Side-chain replacements in a minibinder against an excisionase-like protein

The target is an excisionase-like domain-containing protein from Burkholderiaceae.

Target sequence: MKIKLGDWLAREFQPPPAIRTARRWIKAGKIYPPAVKIGISYYVEEGAIFQGAIARPRLAERIPK

Starting binder sequence: SSVSRSFRVDEYDVVLVLFSIEDDGYYDIMGIILRNGEVRLRFMLPPVPKSDVPGLSMEEVLEIYMSDGKAEARKQVRELRQ

Predicted starting complex, target first:
């Protein structure tokens, strides 16, 4: 199921970043699966993952507790 | 590449991550708020043009924005507690 980029941002971040920030990420291939452009809008899979923040993994990797 | 620092707000752990995407003129800064090891939310600070911080290491840039990150984290924790 694909959703609009802005809706995906609102699910993943609080507050969501500006759309232009996410467009930079798309251009750099940091959202997987890749976004699709339909007309002037980008769409992403509902479960798409942002892969740009490679941080201290131990804290981030403990999410499902 | 990325650098990060952590701090606490009340019972929450917060990690600020500054990262750089290759061939991109910006640093991004993401905040991750956790409670008991579980991610509760993520936020983004406004992107930092690399031209605004010439000659600084990523660690030095993150240090400059720590106060902004702490302010946003406190705001979000307050909203989580409601």
């Amino acid at each position: 199921m694909k959703i609009k980029l802005g809706d995906w941002l609102a699910r993943e971040f609080q507050p969501p970043p500006a759309i232009r920030t996410a467009r930079r990420w798309i251009k750099a291939g940091k959202i997987y699966p890749p976004a699709v452009k339909i007309g002037i809008s980008y769409y992403v899979e509902e479960g798409a993952i942002f892969q740009g923040a490679i941080a201290r993994p131990r804290l981030a990797e403990r999410i499902p507790k | 590449s990325s650098v990060s620092r952590s701090f606490r707000v009340d019972e929450y752990d917060v990690v600020l991550v500054l990262f750089s995407i290759e061939d991109d003129g910006y640093y991004d800064i993401m905040g991750i708020i956790l409670r008991n090891g579980e991610v509760r939310l993520r936020f983004m600070l406004p992107p930092v043009p690399k031209s605004d911080v010439p000659g600084l290491s990523m660690e030095e840039v993150l240090e400059i924005y720590m106060s902004d990150g702490k302010a946003e984290a406190r705001k979000q924790v307050r909203e989580l507690r409601q």

All structures and binding effects described here are computed, not measured.

The first design, V17G+D28E+N36D, is predicted to be strongly deleterious. In the starting binder, V17 on strand 2 rests against target A55, while D28 on strand 3 forms a salt bridge with target R24 and a hydrogen bond to target W25. Loop residue N36 has no steady contact. The variant cannot be placed with confidence. Glycine removes a packing side chain, and glutamate may carry its charge too far out to serve both partners.

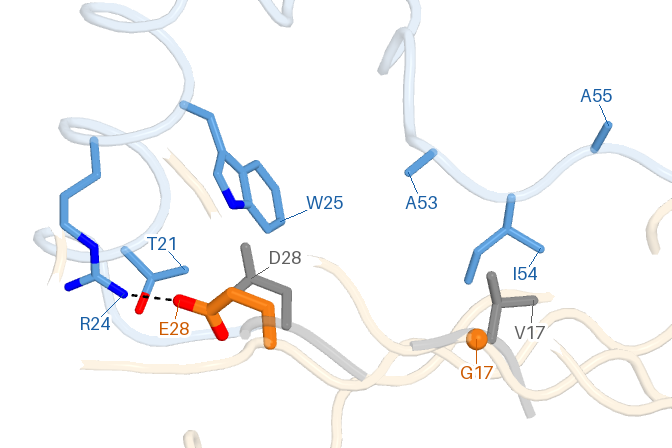
Binder D28E and V17G near target R24, W25 and A55, with old side chains gray, new ones orange and target residues blue. The close-ups each come from a single predicted structure, whose polar contacts are dashed; a bond that most other predictions lack is treated as absent in the text.

With L41A+P47A, predicted binding is weaker than for the starting binder, which remains the running best. L41 on strand 4 only grazes target Q14, and alanine loses that touch. Loop position 47 brushes target T21 and R24 with either side chain. Such small differences do not readily explain the result.

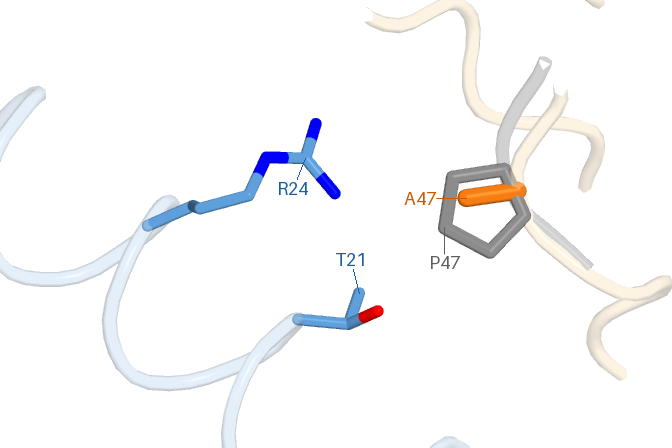
Binder P47A beside target T21 and R24.

The predicted effect of D24Y+Y26W+E38R is negative. Binder loop residues D24 and Y26 both engage target R24, by a salt bridge and by packing, respectively. Y24 hydrogen-bonds to the arginine and packs against it but offers no opposite charge, and W26 has no steady contact. Position 38 stays off the interface. The binder shifts, with its F19 and I21 gaining target W25 but losing other partners. The loop's original grip on R24 appears preferable.

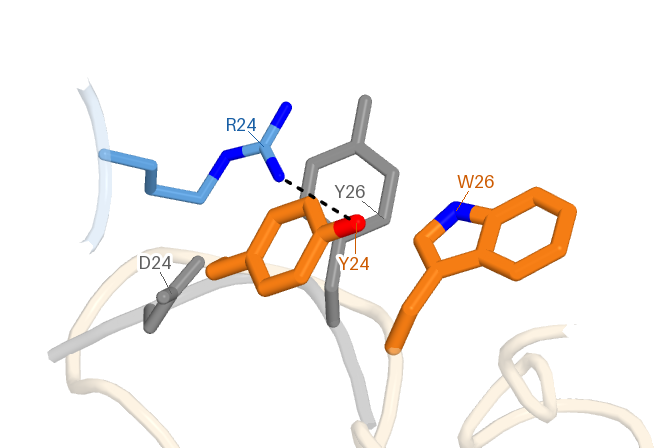
Binder D24Y and Y26W beside target R24.

For V15I+D28Q+G37R, predicted binding is much weaker, and no reliable arrangement of the complex emerges. Binder V15 on strand 2 scarcely reaches target L59, and loop residue G37 has no steady partner. D28Q is the likeliest cause, since glutamine is both longer than aspartate and unable to form the salt bridge with target R24.

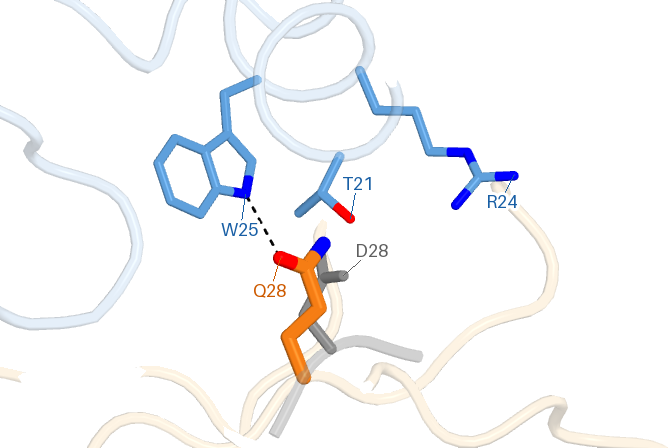
Binder D28Q near target T21, R24 and W25.

S4D+Y26Q+M44I is predicted to be strongly deleterious, leaving the binder's position uncertain. S4 on strand 1 is marginal, just brushing target R56. The other replacements remove the ring that lies against target R24 and alter M44 on strand 4, which packs against target F13, P17 and W25. Isoleucine is also hydrophobic, but its shorter, branched shape may not span that patch.

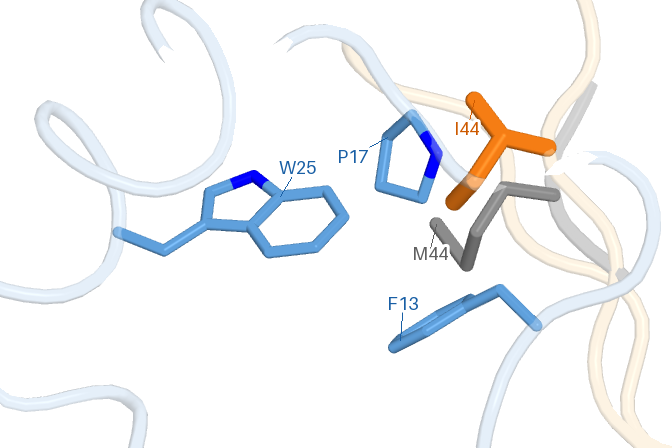
Binder M44I near target F13, P17 and W25.

S4A+Y26R+E38R likewise has a large negative predicted effect, with no dependable model of the complex. Binder positions 4 and 38 contribute little contact, which points to Y26R. A tyrosine ring can lie favorably against target R24, whereas another arginine brings a like charge and may compete for the binder's nearby aspartates.

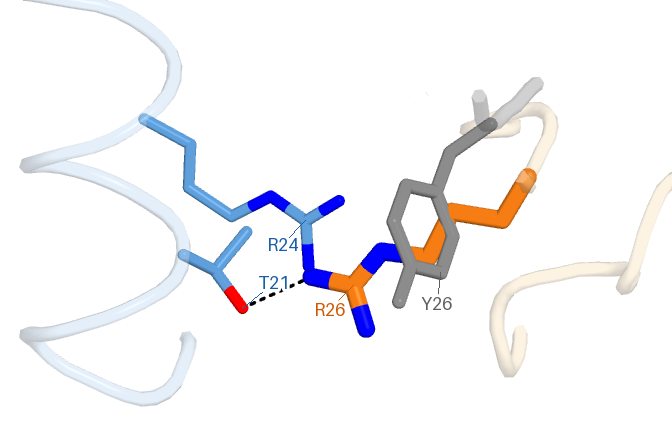
Binder Y26R near target T21 and R24.

Predicted binding falls sharply with F43R+E79P, and the binder no longer has a well-defined placement. F43 on strand 4 lightly touches target F13, Q14 and P15, and E79 in the binder's helix grazes target Q14. The damage may be to the binder's own fold, because one replacement puts a charge at a hydrophobic position and the other introduces a helix breaker.

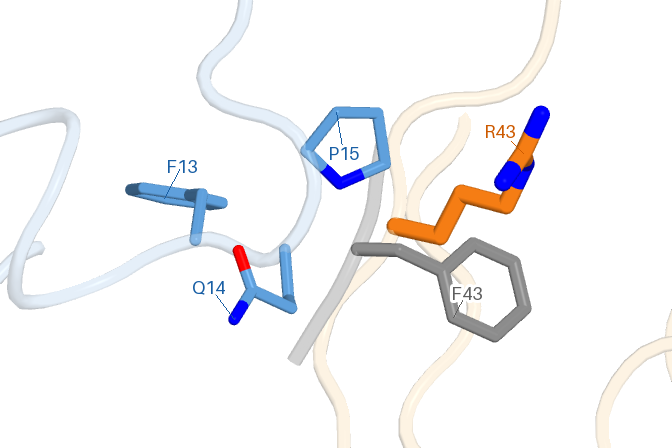
Binder F43R near target F13, Q14 and P15.

F19H+S20A is predicted to be beneficial and becomes the running best. On strand 2, F19 packs against target F50, G52 and A53, whereas H19 keeps only F50. Binder position 20 has no steady contact before or after. A smaller, more polar ring may suit the exposed backbone of this target loop, but the contacts do not account for the gain, and neither replacement is tested alone.

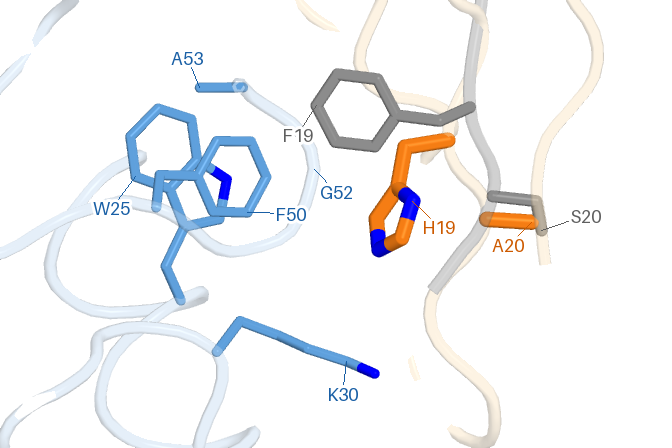
Binder F19H and S20A near target W25, K30, F50, G52 and A53.

Added to this running best, D24L+L41D makes predicted binding much weaker and yields no trustworthy complex. Leucine at binder position 24 cannot maintain the salt bridge to target R24. Aspartate at position 41 puts a charge where leucine just reached target Q14. Either change could be responsible.

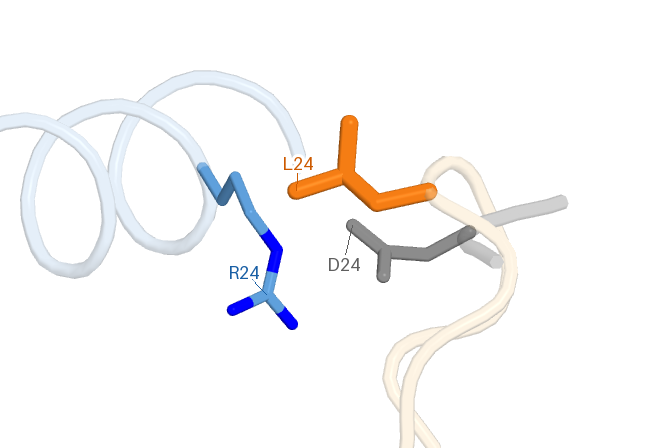
Binder D24L beside target R24, with the variant overlaid on the earlier design's pose.

The predicted effect of D28V+R42N is strongly negative, and the binding arrangement becomes uncertain. Valine can supply neither of binder D28's polar bonds to target R24 and W25. In the running best, R42 on strand 4 forms a salt bridge with target E12, packs against target F13 and makes a backbone-to-backbone hydrogen bond with target Q14. Asparagine could retain the backbone bond, but lacks the charge and reach for the rest.

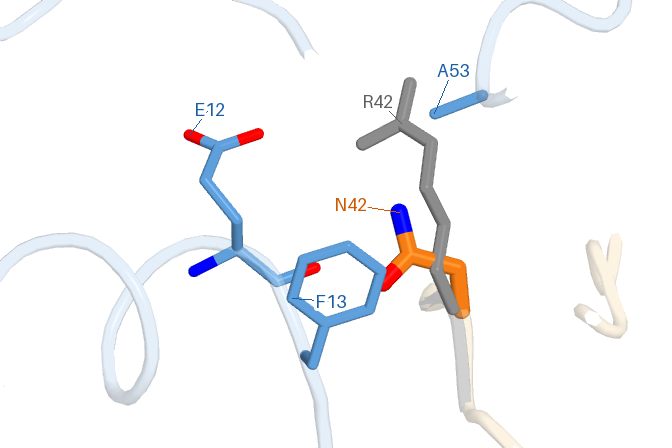
Binder R42N near target E12, F13 and A53, with the variant superimposed on the earlier design's pose.

D24E+L34I+R42N is also predicted to be highly deleterious, again without a credible placement. Binder L34 on strand 3 has no steady contact, and D24E keeps the charge facing target R24 while lengthening the side chain. R42N now accompanies a large predicted loss with D28 intact, which suggests that the arginine matters, although D24E could contribute.

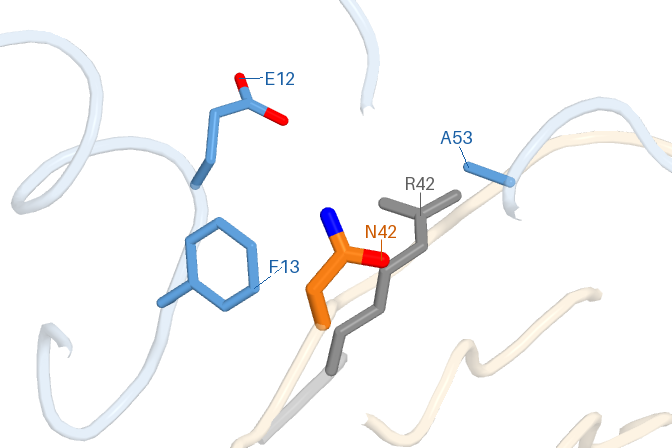
Binder R42N near target E12, F13 and A53.

With M44F+P46K+E72M, predicted binding is stronger, and all three replacements enter the running best. Binder F44 keeps methionine's contacts with target F13 and W25 and exchanges P17 for F50, so its ring sits among three aromatic side chains. In the binder's helix, M72 packs against target P15, which glutamate only skimmed. Loop position 46 has no steady contact either way.

The binder also shifts: its R42 gains packing on target A53 but loses the E12 salt bridge, and its M30 leaves target F13. Better nonpolar packing at positions 44 and 72 plausibly outweighs these losses.

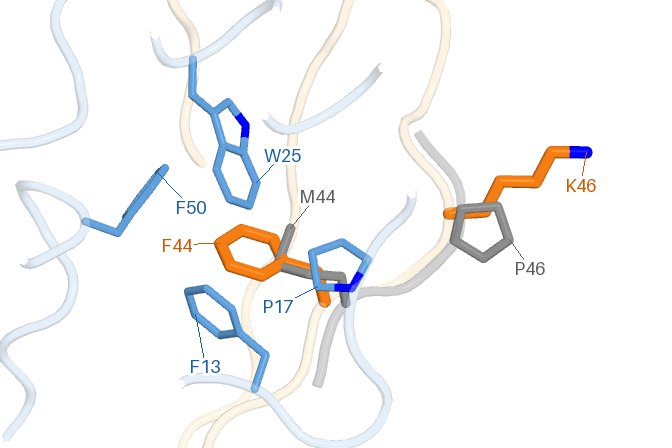
Binder M44F and P46K, with target F13, P17, W25 and F50.

I32V+Q76P weakens predicted binding relative to this new running best. I32 on strand 3 packs against target A55, and the shorter valine loses the contact. Q76 lies against target Q14, which proline hardly reaches, and proline may also distort the binder's helix. Binder R42 loses its packing on target A53 as well.

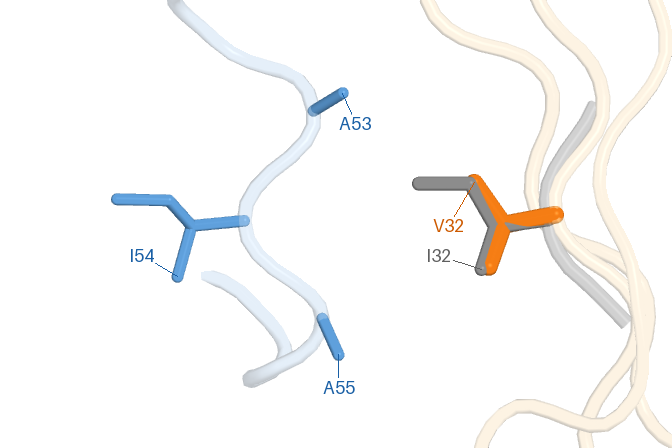
Binder I32V near target A53, I54 and A55.

D24E+I32M+F43H has a strongly negative predicted effect, and the complex cannot be modelled reliably. The replacements lengthen the binder's acid facing target R24, remove the branching beside target A55 and make the ring near target Q14 and P15 more polar. Both D24E and a replacement of F43 have appeared in earlier large losses, so the cause remains ambiguous.

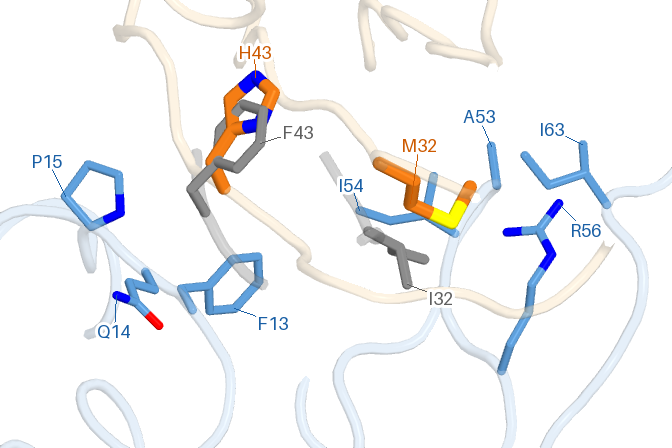
Binder I32M and F43H near target F13, Q14, P15, A53, I54 and R56.

F44Y+M72K is predicted to be deleterious. Binder Y44 keeps target W25 but leaves F13 and F50 for P17 and T21, and its backbone hydrogen-bonds to that of target P15. K72 still packs against that proline. As the binder shifts, its M30 moves onto target F13 and W25, and both M30 and R42 lose target A53. The added hydroxyl may fit poorly in the aromatic cluster, though the new charge at position 72 could also cost something.

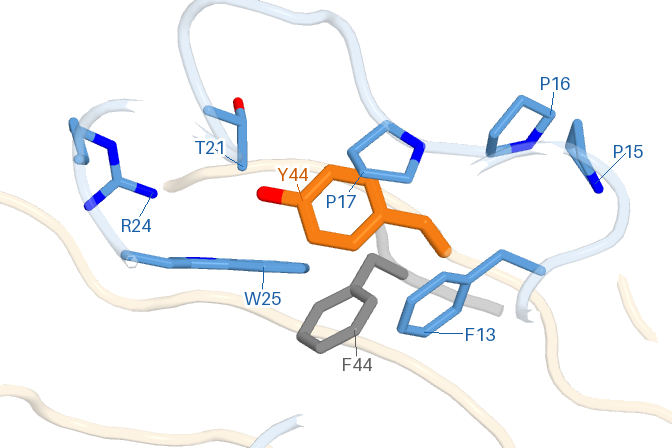
Binder F44Y near target F13, P15, P17, T21 and W25.

The predicted effect of M30Q+L34R+L41N is positive, making this design the running best. On strand 4, N41 hydrogen-bonds to the backbone of target Q14, which leucine only grazed. On strand 3, Q30 gives up methionine's packing on target A53 and lightly touches target F13 and F50, while R34 loses leucine's faint contacts with target A55 and P57.

The binder settles differently. Its H19 gains a hydrogen bond to the backbone of target A53, S2 packs against that alanine, and R42 recovers the salt bridge to target E12 while losing a hydrogen bond to the A53 backbone. Binder I21 and I32 lose target A28 and A55, respectively. The new polar bonds may explain the gain. A neutral amide appears to suit position 41 better than alanine or aspartate, although none is tested alone.

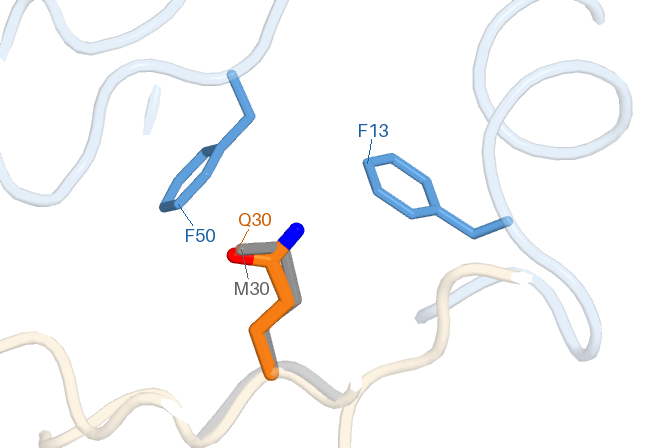
Binder M30Q near target F13 and F50, with the old binder overlaid on the new pose.

The best design overall is therefore F19H+S20A+M30Q+L34R+L41N+M44F+P46K+E72M. Its predicted binding is much stronger than that of the starting binder, and its interface is modelled with confidence.

Final binder sequence: SSVSRSFRVDEYDVVLVLHAIEDDGYYDIQGIIRRNGEVRNRFFLKPVPKSDVPGLSMEEVLEIYMSDGKAMARKQVRELRQ

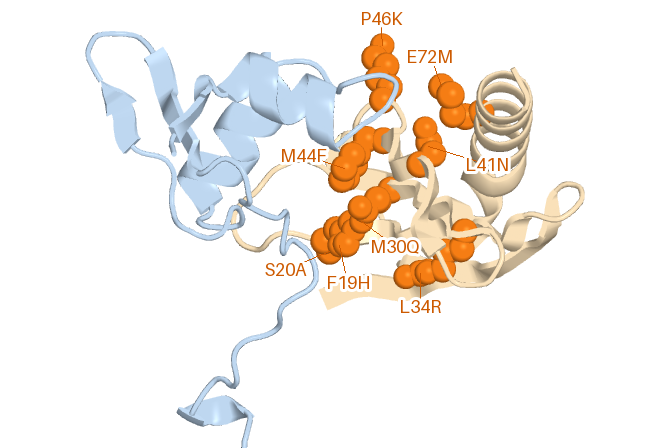
The whole final complex, with the target pale blue, the binder pale orange and side chains that differ from the start as orange spheres.

The predictions favor a binder that surrounds target R24 with short acids at positions 24 and 28 and a tyrosine at 26, with D28 also bonding to target W25. They favor phenylalanine at 44 among target F13, W25 and F50, and methionine at 72 against target P15. Arginine at 42 pairs with target E12 and packs against F13, while its backbone and the asparagine at 41 hydrogen-bond to the backbone of target Q14. Histidine at 19 offers both a ring for target F50 and a hydrogen bond to the A53 backbone. Binder S2 and I21 add packing on target A53 and K30.

The predictions disfavor lengthening or neutralizing either aspartate, replacing Y26 or F43, shortening R42, placing isoleucine or tyrosine at 44, and introducing proline into the helix. Because every design combines several replacements, these preferences for individual positions remain inferences.